The starting design is a 63-residue minibinder that lays two helices across a β-sheet of its target, a histidine phosphotransferase ChpT C-terminal domain-containing protein from Rhodomicrobium. All structures and binding outcomes here are computed predictions, and none comes from an assay.

Target: MTDARLDDTALAALISSKICHDLAGQIGAINNGLELLEEENDEDTRFYALELIQNSAKAAWAQLDFNRLAFGVSSSLGALVPVQHIEQVARRYLENGKRRLHWQANVPEIEKEHARLLMALLGVSINALPAGGDYYLGLSASKTRAGRSRFKLIILCRGRAARVPEGVAEVFAGDMTRTIDGRLVIAYYATRLATEASLKLSALKEGEDILFTLEPR

Starting design: RRRRRRRRRRRRRRSRRFLRAFLEIFEQIEQIRKSNGGGNDDDDEIIQRLMDGMFDPYDKAKQ

Backbone model:
Amino acid sequence: MTDARLDDTALAALISSKICHDLAGQIGAINNGLELLEEENDEDTRFYALELIQNSAKAAWAQLDFNRLAFGVSSSLGALVPVQHIEQVARRYLENGKRRLHWQANVPEIEKEHARLLMALLGVSINALPAGGDYYLGLSASKTRAGRSRFKLIILCRGRAARVPEGVAEVFAGDMTRTIDGRLVIAYYATRLATEASLKLSALKEGEDILFTLEPR
Amino acid sequence: RRRRRRRRRRRRRRSRRFLRAFLEIFEQIEQIRKSNGGGNDDDDEIIQRLMDGMFDPYDKAKQ
Repeated sequence: MTDARLDDTALAALISSKICHDLAGQIGAINNGLELLEEENDEDTRFYALELIQNSAKAAWAQLDFNRLAFGVSSSLGALVPVQHIEQVARRYLENGKRRLHWQANVPEIEKEHARLLMALLGVSINALPAGGDYYLGLSASKTRAGRSRFKLIILCRGRAARVPEGVAEVFAGDMTRTIDGRLVIAYYATRLATEASLKLSALKEGEDILFTLEPR
Repeated sequence: RRRRRRRRRRRRRRSRRFLRAFLEIFEQIEQIRKSNGGGNDDDDEIIQRLMDGMFDPYDKAKQ
């Protein structure tokens, strides 16, 4: 199938499955920590169990907040989201001992539709650095004289073994020779959002870095 | 063919300049914020100008 597209029902099912899968890991870790606390254990094991529960719960909250921004609905057209909130959610979702997020924005608020697209693209970008590293996110938003929103976004990924995740550049380009599965569903979703917003989305390797870009057509 | 190699080398040099310029903006802003410890009106204006120009090297590299 060279140009297959997911219908809305199939897309919703894949996104729902990804949401459930991602959260199940954190809930499983919480349950493992609780099982350790039910056993007779020394203080070191009990401390480890509490840390596992606390860290897994924190990760689950971060995942939930990411999902609300990336996949949530808006009840009002043109709703604005504070960039400070988006940054907080992005950091909690992305950062750990291996990944660092560098954030610069020229505005204090952006449209909710752009926030959704930013979060989806951030989600895709994680797999560009399999060993972790630095993610440099720059966003610029403005309005033209005609009142159209101009939104630009760059995520530059720098780290060991950096790569464009398999299939992502092709999905962004509209080449549907690959089946859209759980690994590509967010890239496909981002492509749909970008098209609806009249934005051009790309992913490429520039030197040893990976560059994700979103800009007006 | 020699013309194609020169164009490819020019594009690579422009791309390297963009990457360096983009990353330097992040470094400059972070350094200003560290040295300041809290907002200074002159420093805030410099940071805003850096953020507003953040995409200029990228836009130029596409030409």

From binder helix 1, F18, L19, F22 and L23 cover a hydrophobic stretch formed by target Y136, I154, L156 and L211, and F26 lies across target H102, W103, Q104, Y136 and L137. From helix 2, M51 sits by target A105 and N106, M54 and F55 cover the strand around target G138, and D59 and K62 pair with target K152 and E215. Each trial mutates the template, the best design so far.

## Trial 1: I46R+M51K+D59E

For the I46R+M51K+D59E variant, predicted affinity rises relative to the starting design. Binder K51 keeps methionine's contacts with target A105 and N106 and adds a hydrogen bond to the A105 backbone. E59, like the aspartate, forms a salt bridge with target K152 while lying near the like-charged E215. Position 46 stays off the interface, and binder E30 loses its hydrogen bond to target H102. The new bond may help, but no mutation is isolated. All three enter the template.

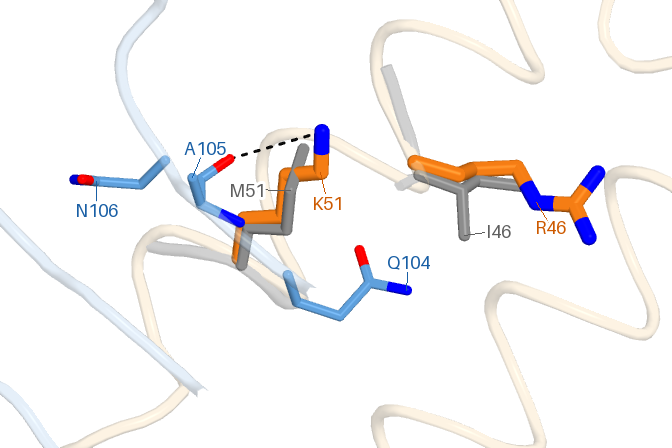
M51K and I46R with target Q104, A105 and N106; old side chains are gray, new ones orange and target residues blue. These views use one predicted model apiece and draw its polar contacts as dashes; the discussion ignores those that don't recur across predictions.

## Trial 2: Q48E

If Q48E is engineered into the binder, the target is predicted to find it an essentially unchanged partner. Binder Q48 hydrogen-bonds to the backbone of target N106, whereas glutamate only grazes that loop residue. The bond appears to contribute little. The template keeps Q48.

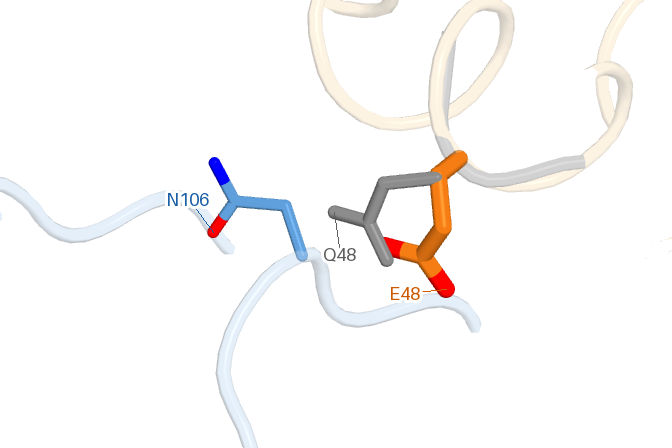
Q48E beside target N106.

## Trial 3: M54R

Under M54R, computed affinity moves sharply downward. Binder M54 rests against target Q104 and G138, and with arginine the complex cannot be modelled reliably. Glycine leaves the sheet surface open to a nonpolar side chain, and burying a charge there is probably costly. M54 stays.

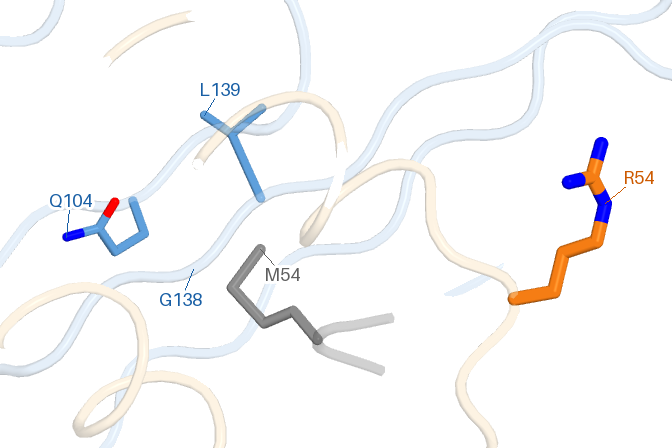
M54R, with the variant laid onto the template's pose, by target Q104, G138 and L139.

## Trial 4: I29M

The I29M variant's predicted engagement with the target fades. Both side chains touch target Q104 from helix 1, so the contacts do not explain the loss. The stiffer, branched isoleucine may simply fit better, and it is retained.

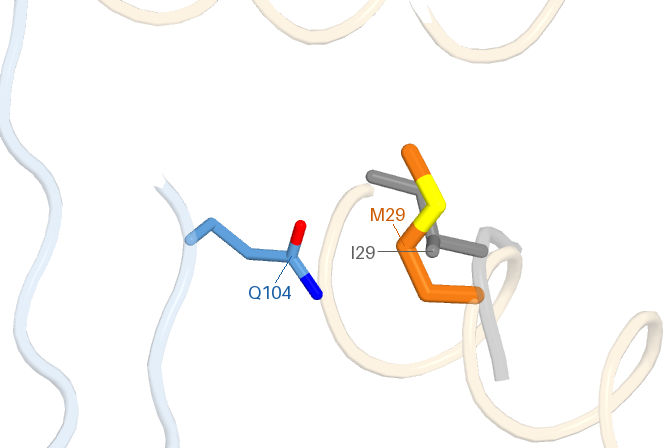
I29M next to target Q104.

## Trial 5: F26N

The prediction is that F26N leaves affinity much lower. The binder's phenyl ring spans target H102, W103, Q104, Y136 and L137, while asparagine reaches only Y136. A small polar group apparently cannot replace a broad nonpolar face across these strands. F26 stays.

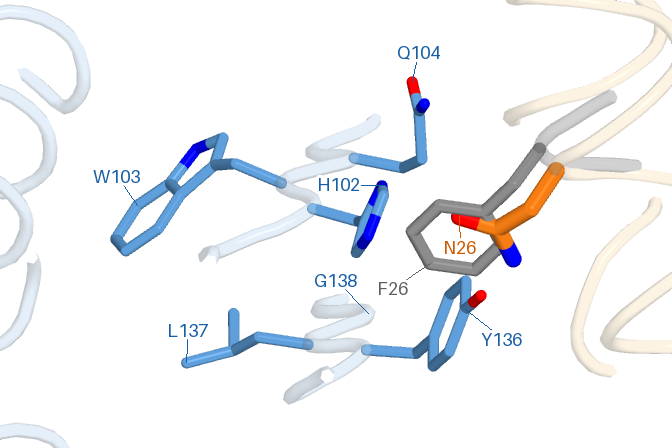
F26N among target H102, W103, Q104, Y136, L137 and G138.

## Trial 6: K51M+F55W+Y58F

For K51M+F55W+Y58F, modelled affinity falls far below the template's. Binder M51 touches target Q104, A105 and N106 but cannot hydrogen-bond to the A105 backbone. W55, though larger than phenylalanine, loses target G138 and L139. F58 lacks the hydroxyl that bonded to target E215 and also leaves I154 and T213. Any of these losses could matter, and none of the mutations is kept.

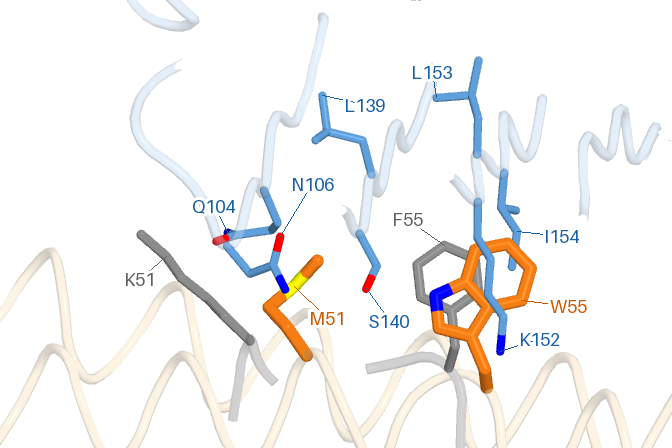
F55W and K51M with target Q104, N106, L139, S140, K152, L153 and I154.

## Trial 7: K51Q

With K51Q built in, the target is expected to find the binder a tighter partner. Glutamine preserves lysine's contacts with target A105 and N106, including the backbone hydrogen bond, and adds a hydrogen bond to target Q104. An amide can both donate and accept, which plausibly suits this polar strand end. Q51 joins the template.

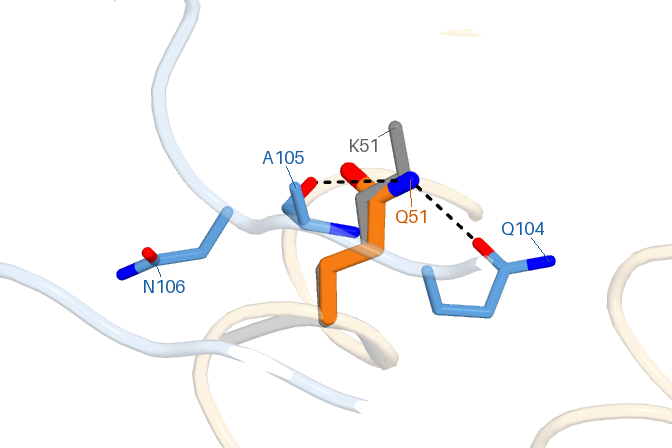
K51Q alongside target Q104, A105 and N106.

## Trial 8: F55L

Under F55L, predicted affinity moves downward. Leucine holds on to target S140, K152 and I154 but gives up G138, L139 and L153. Binder F22 now reaches G138, while Q51 and D52 lose hydrogen bonds to the target's A105 backbone and N106, respectively. Leucine seems too small to cover both strands, and helix 2 may shift as a result. F55 stays.

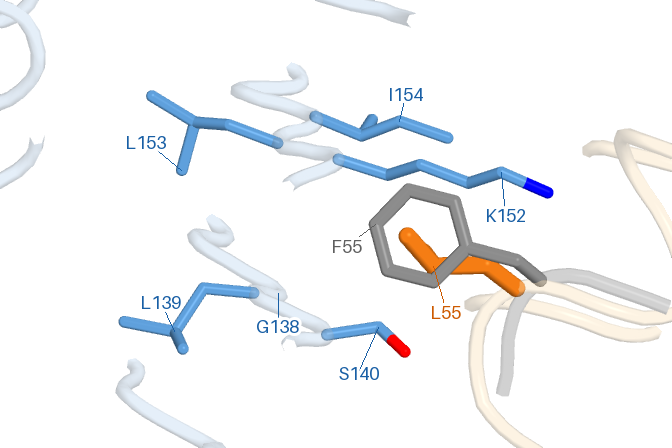
F55L over target G138, L139, S140, K152, L153 and I154.

## Trial 9: D52N

The D52N variant's computed engagement with the target remains about steady. Binder D52 hydrogen-bonds to target N106, and asparagine merely brushes it. As with Q48E, a bond to this loop residue looks dispensable. The template keeps D52.

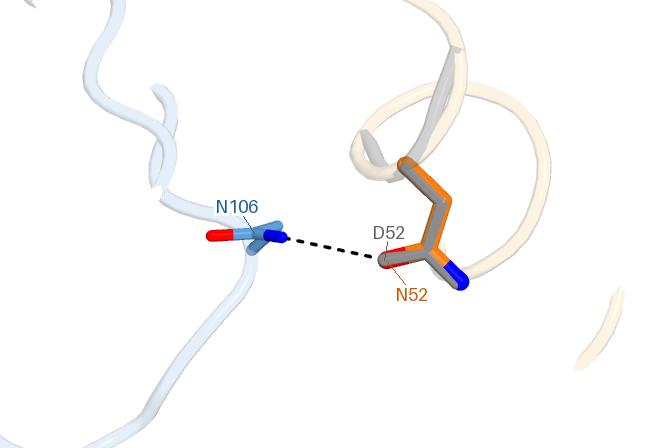
D52N near target N106.

## Trial 10: A21R+F26Y+Q51M

It would seem that A21R+F26Y+Q51M leaves predicted affinity far lower. No dependable binding arrangement emerges, so the new contacts are unknown. In the template, binder A21 makes no lasting target contact, F26 covers the patch around target W103, and Q51 bonds to target Q104 and A105. Methionine cannot make those side-chain bonds, and tyrosine's hydroxyl may crowd the patch, but the effects cannot be separated. The template stands.

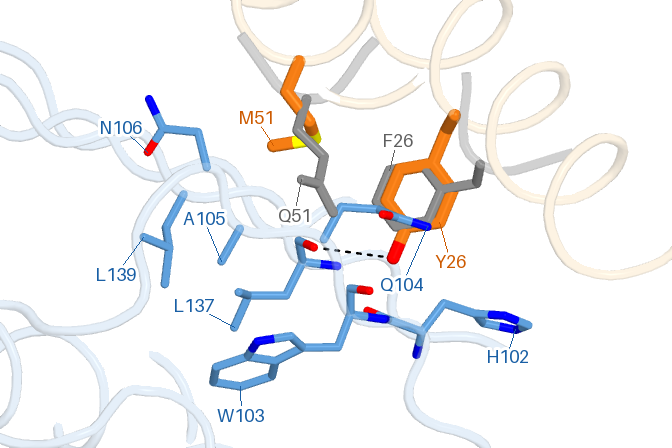
F26Y and Q51M with target H102, W103, Q104, A105, N106, L137 and L139.

## Trial 11: F26M

For the F26M variant, predicted affinity falls relative to the template. Methionine still meets target H102, Q104 and Y136 but misses W103 and L137, while binder F22 picks up target G138. The drop is milder than with asparagine, suggesting that nonpolar bulk does part of the job and the flat ring does the rest. F26 is kept.

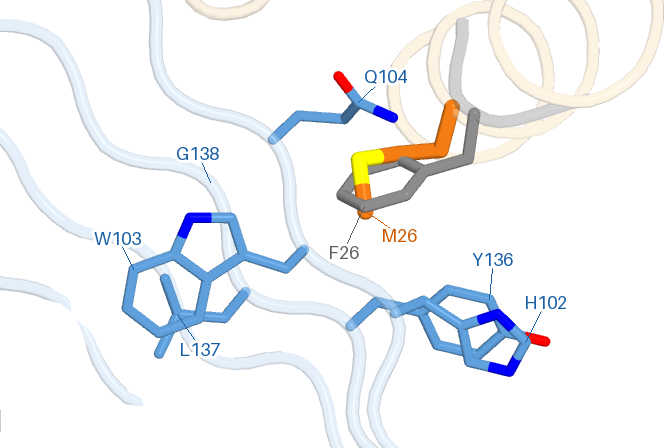
F26M against target H102, W103, Q104, Y136, L137 and G138.

## Trial 12: F26L+D52Q+E59K

If F26L+D52Q+E59K is introduced, the target is predicted to find the binder a much looser partner. Its placement on the target becomes uncertain. Leucine shrinks the surface at binder position 26, Q52 replaces a hydrogen-bond partner of target N106, and K59 puts a positive charge where glutamate paired with target K152. Lost coverage and repulsion are both plausible causes. Nothing is carried forward.

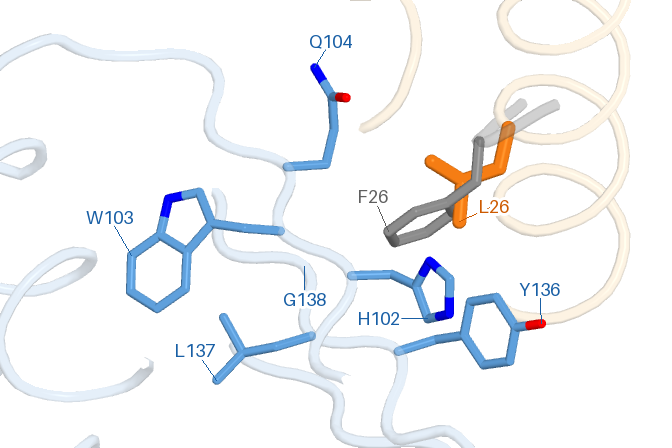
F26L with target H102, W103, Q104, Y136, L137 and G138.

## Trial 13: L19R

Under L19R, modelled affinity moves upward. Arginine retains leucine's contacts with target L156 and E206, and adds a salt bridge to target D209 and a hydrogen bond to the E206 backbone. Its long stem seems to stand in for leucine while its charged tip reaches the acidic rim, outweighing any repulsion from nearby target R158. R19 enters the template.

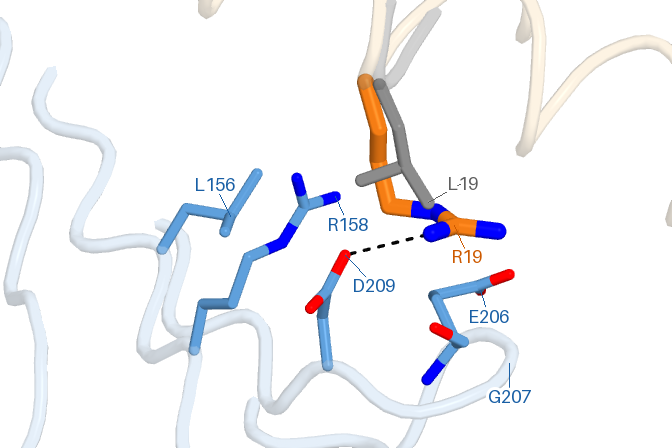
L19R with target L156, R158, E206, G207 and D209.

## Trial 14: F26N

On the updated template, the F26N variant's predicted engagement fades steeply. Asparagine touches target Q104 and Y136 and hydrogen-bonds to Q104, but abandons H102, W103 and L137. Elsewhere, binder R16 gains contact with target E206, and F22 with Y136 and G138. Binder F18 leaves target L211, Y58 leaves I154, and Q51 loses its bond to the A105 backbone. The new hydrogen bond apparently cannot make up for the ring. F26 remains.

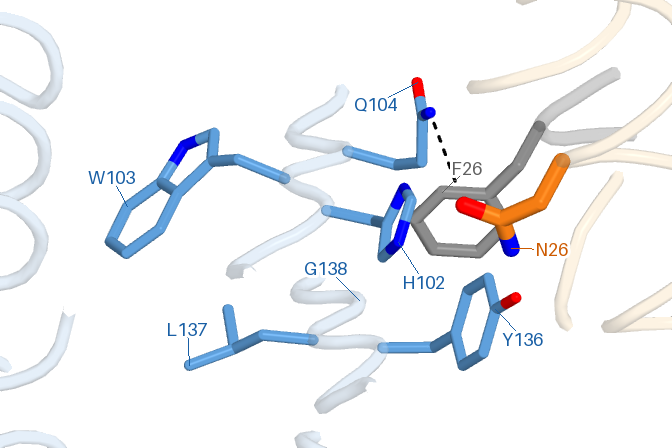
F26N by target H102, W103, Q104, Y136, L137 and G138.

## Trial 15: R12M+F26N+F55W

R12M+F26N+F55W appears to leave computed affinity much lower. Binder M12 skims target E206 and G207, where arginine had no stable contact. N26 bonds to target Q104 and touches Y136 but covers less than phenylalanine, and W55 again misses target G138 and L139. Binder M54 also loses G138, while F22 gains target Y136 and E30 regains its bond to target H102. F26N alone could account for a large drop, leaving the other mutations' effects unclear. The template is unchanged.

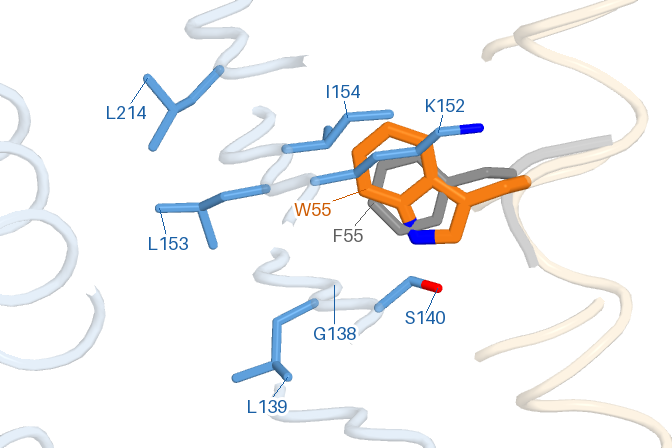
F55W over target G138, L139, S140, K152, L153, I154 and L214.

## The resulting design

The best design is the template from trial 13, which differs from the start by L19R+I46R+M51Q+D59E. It is predicted to bind far better than the starting design, with a confidently modelled interface.

Final design: RRRRRRRRRRRRRRSRRFRRAFLEIFEQIEQIRKSNGGGNDDDDERIQRLQDGMFDPYEKAKQ

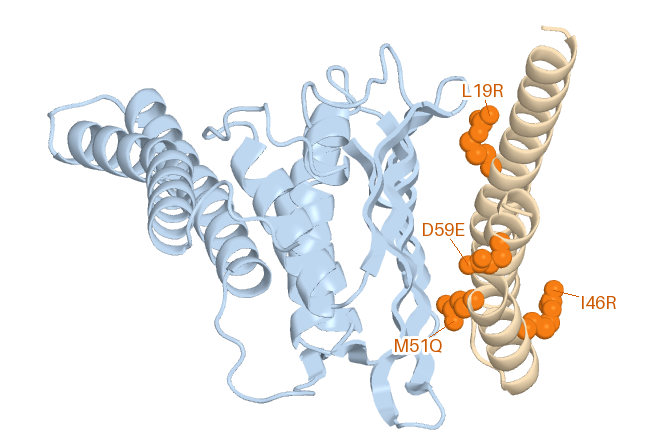
The whole final complex, with the target pale blue, the binder pale orange and side chains that differ from the start as orange spheres.

## What the target wants

The predictions favor a nonpolar core laid flat on the sheet: phenylalanine at binder position 26 over target H102–Q104, Y136 and L137, phenylalanine at 55 over G138–S140 and K152–I154, and methionine at 54 by G138. Isoleucine is preferred to methionine at 29. Binder F18, F22, L23 and Y58 extend this surface, though none is tested alone.

At the rim, they favor long polar side chains that keep existing contacts while adding bonds: arginine at binder 19 for target E206 and D209, and glutamine at 51 for Q104 and A105. Binder E59 and K62 complement target K152 and E215, with their individual value unknown, while the bonds from 48 and 52 to target N106 seem to matter little.

The predictions argue against smaller side chains at binder 26 or 55, a polar one at 26, and arginine at 54. Tyrosine at 26 and tryptophan at 55 appear only in combinations that fare poorly, so nothing here supports enlarging either ring.